Nanobody mutations against a Cytophagia Kunitz domain

The target is a BPTI/Kunitz inhibitor domain-containing protein from Cytophagia.

Target sequence: MKKRTLSSAWLTAIIISLLSCEGSCPIPPNCALEPESGVCFAAFKRFYYDKKEKKCKEFTWGGCGGVVPFETLEACRDCECRK

Starting nanobody, numbered sequentially: QVQLQESGGGLVQAGGSLRLSCAASGNTSSIVTMGWYRQAPGKEREFVAGISRRGITGYADSVKGRFTISRDNAKNTVYLQMNSLKPEDTAVYYCAVKSRRPDNPYLLDYYWGQGTQVTVSS

All structures and binding effects here are computer predictions, not measurements.

Problem: The first candidate makes two mutations in the starting nanobody, its parent. T33L replaces a CDR1 threonine resting on target V39 and F41, and L108H a CDR3 leucine lying against target T60. What is the predicted net effect on binding?

Solution: A large loss, with no reliable binding pose. Either mutation could be responsible, and the parent stays.

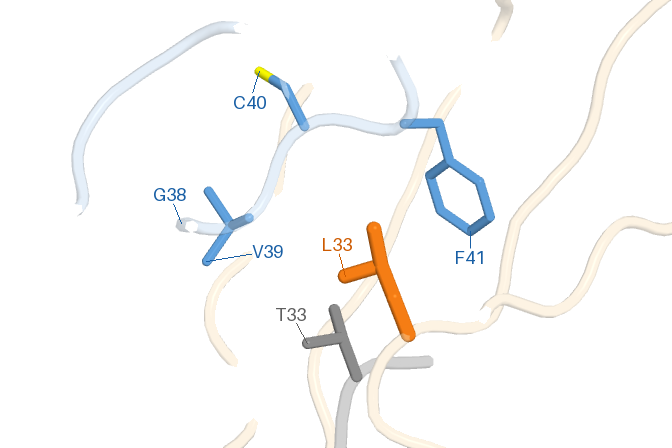
T33L near target V39 and F41, with the old side chain gray, the new one orange and target residues blue. Throughout, dashed lines are the polar contacts of just the one model drawn; the description keeps to bonds found in a majority of the models.

Problem: G35E changes a CDR1 glycine grazing target F41. Y106G removes a CDR3 tyrosine that hydrogen-bonds to target E34, contacts P35, Y48 and F59, and pairs backbones with T60. What is the expected binding consequence?

Solution: Decline. It is steep, and no convincing complex emerges. Losing the ring or burying a charge near target F41 could each explain it.

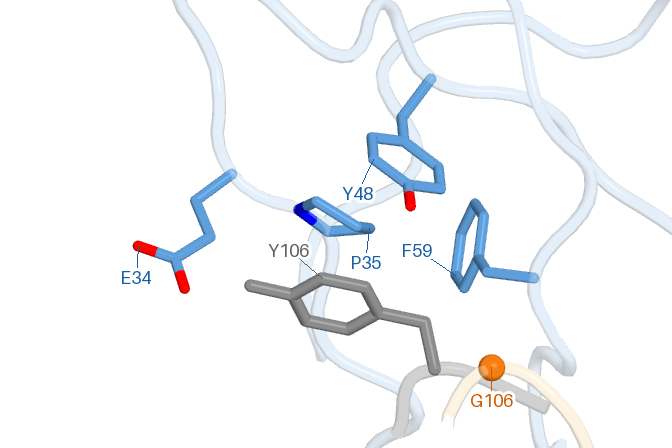
Y106G laid onto the parent's pose, near target E34, P35, Y48 and F59.

Problem: Y106W enlarges that tyrosine, while L107F replaces its CDR3 neighbour, which leans on target E58 and F59. How would you characterise the modelled outcome?

Solution: Impaired binding, with an uncertain pose. Two larger side chains may crowd this strand of the target.

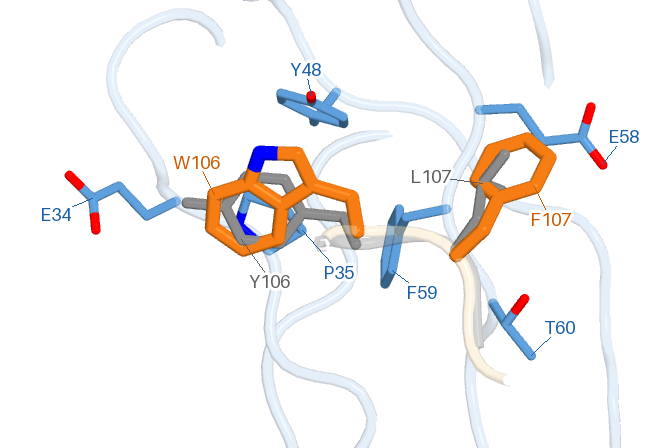
Y106W and L107F beside target E34, P35, Y48, E58 and F59.

Problem: L108M changes the CDR3 leucine that touches target T60 and hydrogen-bonds to it through the backbone. Does predicted recognition improve?

Solution: Yes, and this candidate becomes the parent. Methionine keeps both interactions. Its flexibility may allow a closer fit, though the contacts themselves do not explain the gain.

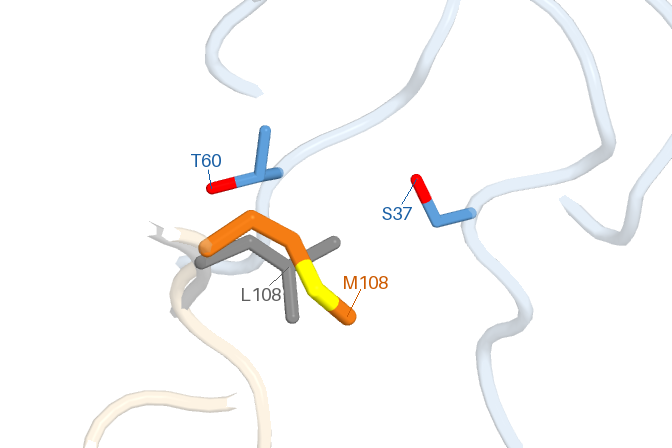
L108M with target S37 and T60.

Problem: I56T alters a CDR2 residue that brushes target V39, and S99G a CDR3 residue with no lasting target contact. Any predicted binding penalty?

Solution: None, and no bonus either, so the parent stays. Both positions remain peripheral, probably leaving little to gain or lose.

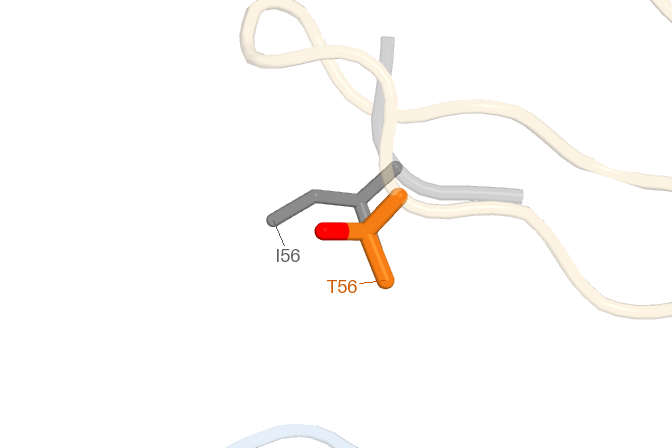
I56T, with no target residue close enough to draw.

Problem: I56V trims the same isoleucine near target V39, and Y106K replaces the tyrosine spanning target E34, P35, Y48 and F59. What does this do to modelled binding?

Solution: It impairs binding. K106 forms a salt bridge with target E34 and keeps the other neighbours. Since position 56 hardly makes contact, the likelier cause is that a thin lysine cannot replace a broad ring, although neither mutation is tested alone.

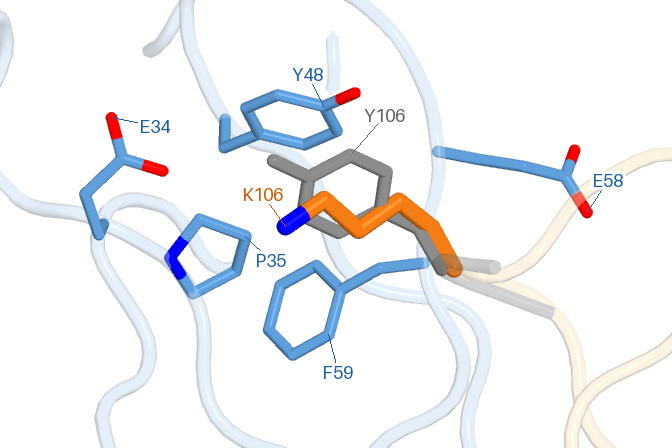
Y106K among target E34, P35, Y48 and F59.

Problem: Y110W enlarges a CDR3 tyrosine that sits against target F41, A42, A43 and T60 and hydrogen-bonds to the A42 backbone. What is the expected net effect?

Solution: A large loss, leaving no dependable pose. Tryptophan is probably too bulky for this site.

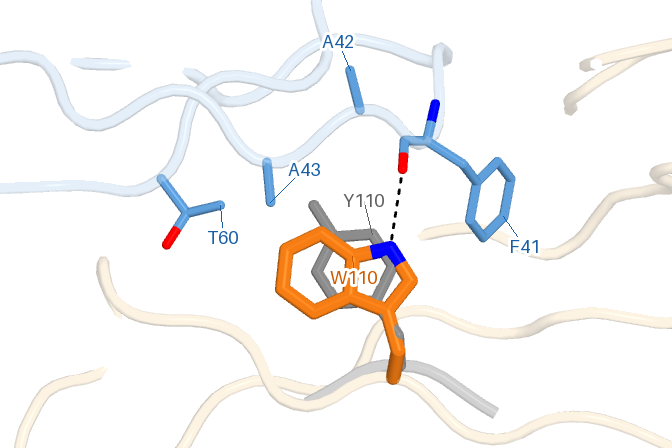
Y110W against target F41, A42, A43 and T60.

Problem: S52H changes a CDR2 serine skimming target V39, and Y106I replaces the tyrosine bonded to target E34. What verdict describes the predicted consequence?

Solution: Decline. The drop is severe and the pose unresolved. Isoleucine lacks tyrosine's ring and hydroxyl, but the added histidine could also be at fault.

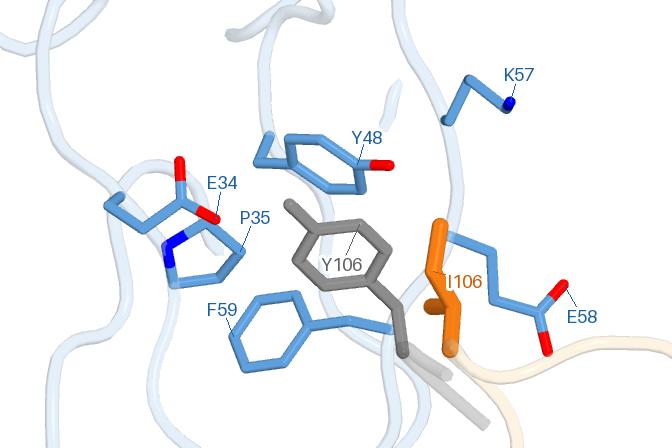
Y106I laid onto the parent's pose, near target E34, P35, Y48 and F59.

Problem: G50L adds a side chain in CDR2, where glycine scarcely reaches target V39. What is the modelled binding outcome?

Solution: Essentially unchanged binding, so the parent stays. L50 meets target V39, C40 and F41, and nanobody T33 trades packing on V39 for a backbone hydrogen bond. However, nanobody F47 and Y110 lose packing on target C40 and A42, respectively, so gains and losses appear to cancel.

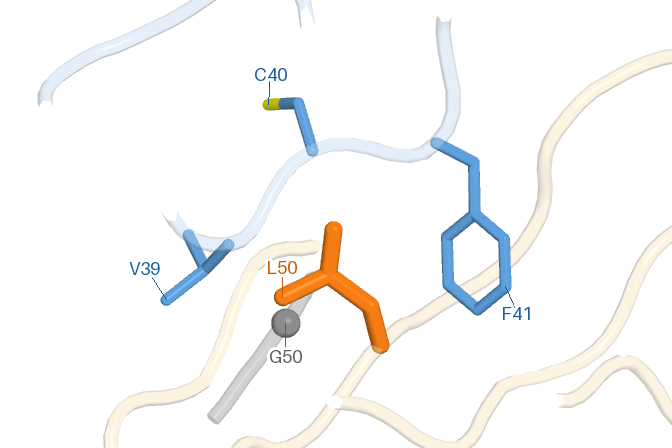
G50L beside target V39, C40 and F41.

Problem: K98G removes a CDR3 lysine that lies against target F41 and hydrogen-bonds to S37 and the G38 and C40 backbones. N104D alters a CDR3 residue without a stable contact. Is recognition predicted to improve?

Solution: Yes, making this the new parent. G98 only grazes target F41, D104 just reaches target K57, and nanobody F47 picks up target V39, while Y110 loses its hold on target A42. Attraction between D104 and K57 may help, but the contacts explain the gain poorly and neither mutation can be credited alone.

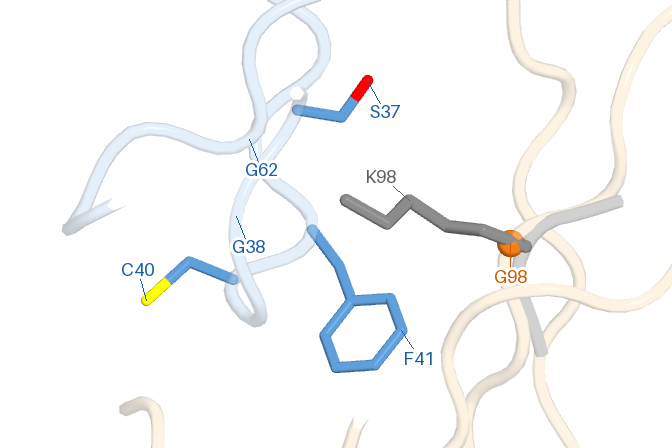
K98G near target S37, G38, C40 and F41.

Problem: G50I and S52R enlarge two CDR2 residues, each in slight contact with target V39. Is there an expected binding penalty?

Solution: Yes, a heavy one, with no credible pose. Leucine was tolerated at 50, so isoleucine's branching near the backbone, the arginine or their combined bulk may be the obstacle.

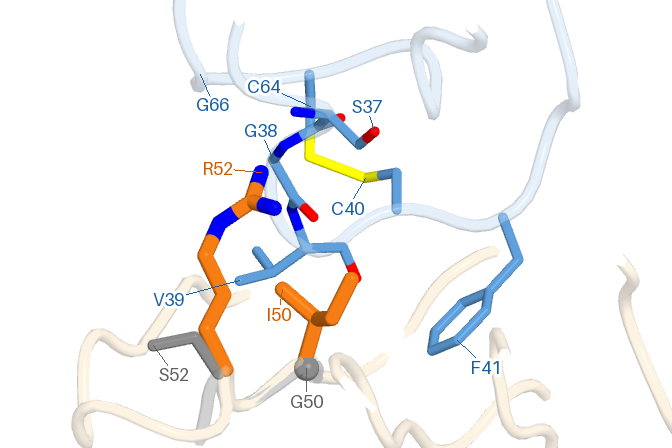
G50I and S52R laid onto the parent's pose, near target V39, C40 and F41.

Problem: I56F enlarges the CDR2 residue at the edge of target V39, and Y110N shrinks the tyrosine covering target F41, A43 and T60. What happens to predicted binding?

Solution: It weakens. F56 stays marginal, and nanobody F47 lets go of target V39. N110 touches target F41 and bonds to its backbone but misses A43 and T60, which may contribute to the loss.

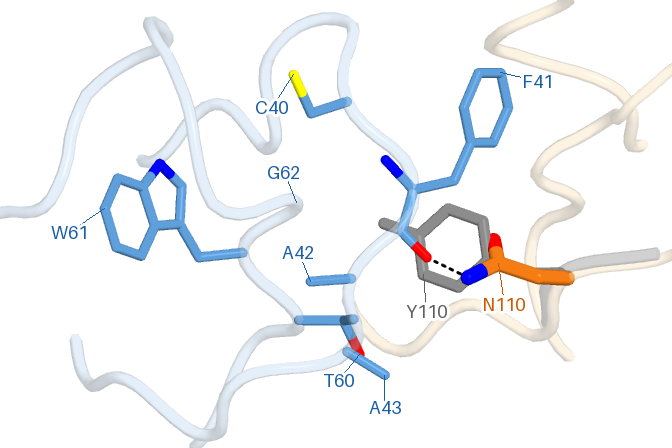
Y110N near target F41, A42, A43 and T60.

Problem: A96I enlarges a CDR3 alanine resting on target F41, and G98K restores lysine where glycine hardly touches that ring. What is the modelled net effect?

Solution: A net gain, and this candidate becomes the parent. K98 recovers its hydrogen bonds to target S37, G38 and C40, and both new side chains meet F41. Nanobody I56 replaces F47 against target V39, and Y110 regains its bond to target A42. Fuller packing around F41 and the restored bonds could both contribute.

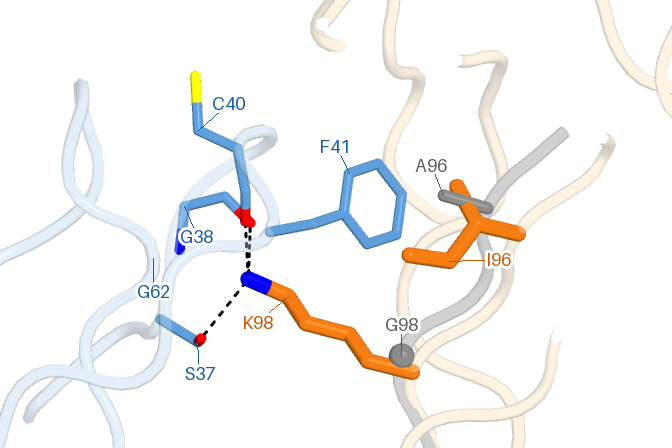
G98K and A96I with target S37, G38, C40 and F41.

Problem: G50R replaces the CDR2 glycine that lightly touches target V39 and F41. What consequence is predicted?

Solution: None. The parent stays. R50 reaches target V39, C40 and F41, nanobody T33 bonds to the V39 backbone, and M108 meets target S37. Nanobody F47 and I56 lose their contacts with target C40 and V39, so, like leucine, arginine seems merely to displace its neighbours.

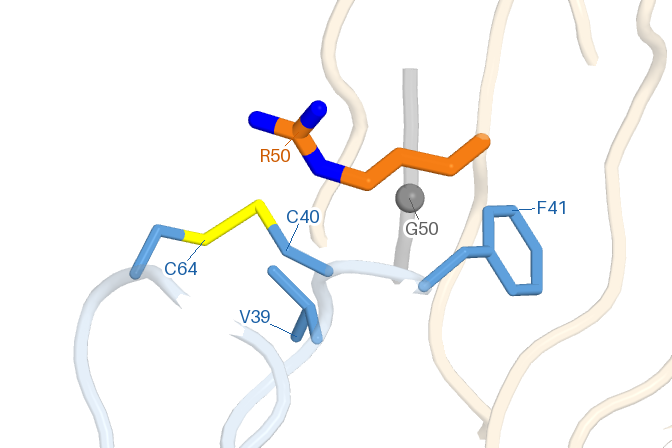
G50R beside target V39, C40, F41 and C64.

Problem: I96M swaps the CDR3 isoleucine pressed against target F41. How does the expected binding compare?

Solution: It is impaired. M96 still touches F41, but nanobody I56 loses its packing on target V39. A compact, branched side chain probably supports the ring better than a long, flexible one.

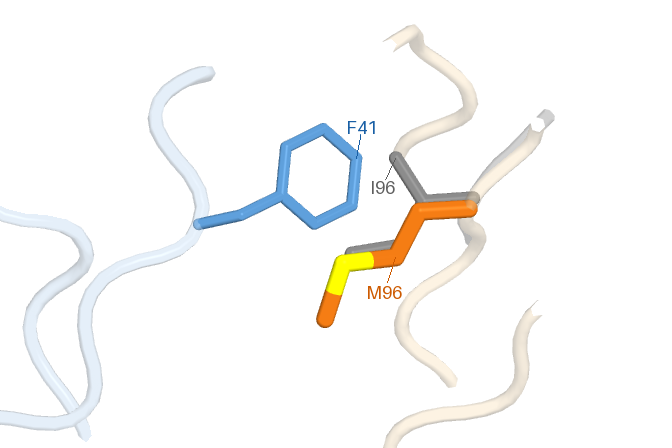
I96M against target F41.

Problem: In CDR2, R54G removes a salt bridge to target E36, and I56T changes a residue resting on target V39. Does modelled recognition improve?

Solution: No; it is essentially unaffected, and the parent stays. G54 makes no lasting contact, while T56 still meets V39. The salt bridge apparently adds little, perhaps because water competes for it.

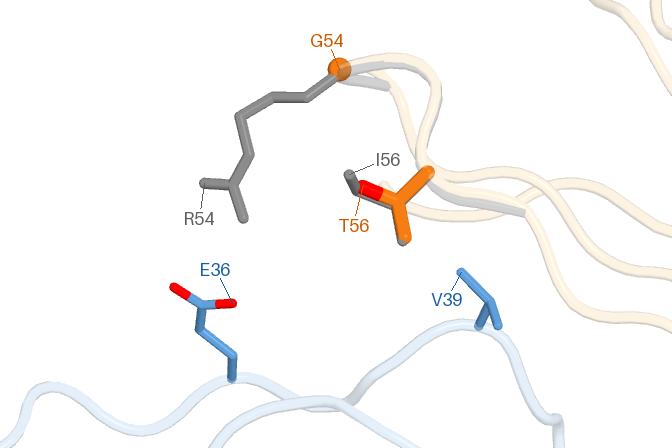
I56T and R54G near target E36 and V39.

Problem: G58H changes a CDR2 glycine just within reach of target V39. Y110K replaces the tyrosine contacting target F41, A42, A43 and T60. Any predicted penalty?

Solution: None, but no bonus, so the parent stays. K110 keeps only target F41, now bonding to its backbone. H58 lies against target V39, C40 and C64, and nanobody M108 reaches target S37, possibly offsetting the lost ring.

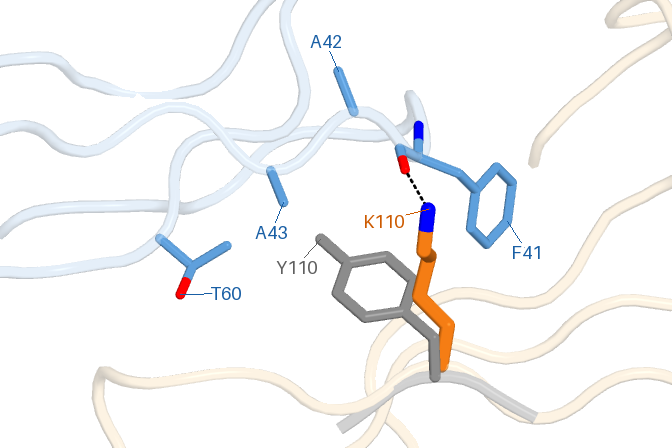
Y110K near target F41, A42, A43 and T60.

Problem: I96R and K98R replace two CDR3 residues touching target F41, the lysine also bonding to target S37, G38 and C40. What does this do to expected binding?

Solution: It impairs binding severely, and no trustworthy pose remains. Two bulky, charged groups probably fit badly beside a hydrophobic ring, though their effects cannot be separated.

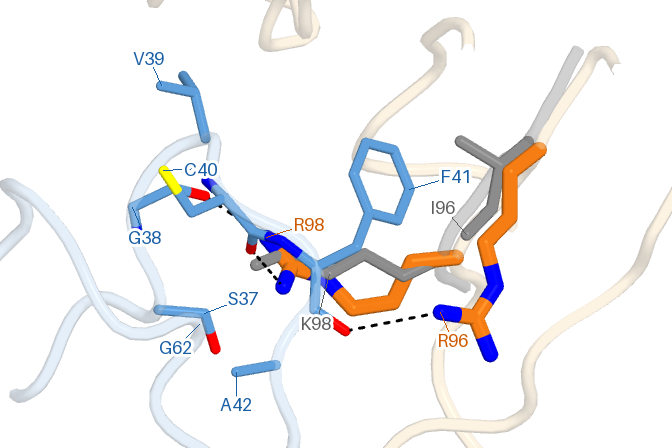
K98R and I96R around target S37, G38, C40 and F41.

The best design overall carries A96I, N104D and L108M. It has a confidently modelled interface and is predicted to bind far better than the start.

Final sequence: QVQLQESGGGLVQAGGSLRLSCAASGNTSSIVTMGWYRQAPGKEREFVAGISRRGITGYADSVKGRFTISRDNAKNTVYLQMNSLKPEDTAVYYCIVKSRRPDDPYLMDYYWGQGTQVTVSS

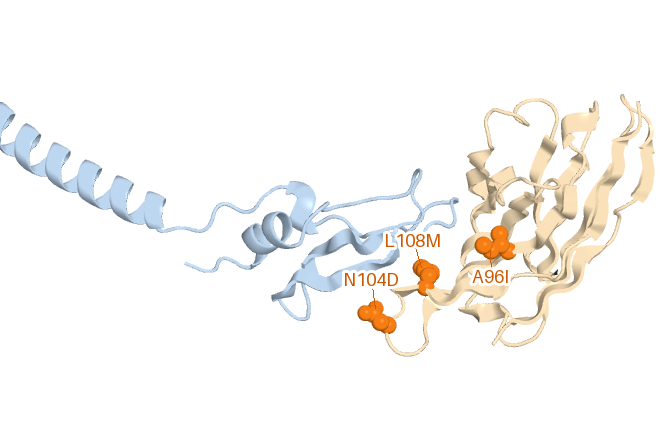
The final complex, with the target pale blue, the nanobody pale orange and side chains differing from the start as orange spheres.

The predictions favor enclosing target F41 with nanobody T33, Y37, F47, I96, K98 and Y110. Position 96 prefers isoleucine to methionine. K98 adds hydrogen bonds to the target loop, although one improved candidate does without it. Along the target strand from E58 to T60, the models favor tyrosine at 106, leucine at 107 and methionine at 108, with D104 near target K57 as a possible help. Every candidate replacing Y106 fares worse, though each carries a second mutation.

The predictions argue against tryptophan at 110, paired arginines at 96 and 98, and enlarging 50 and 52 together. Extra contacts from position 50 bring no net gain, and the R54 salt bridge appears dispensable.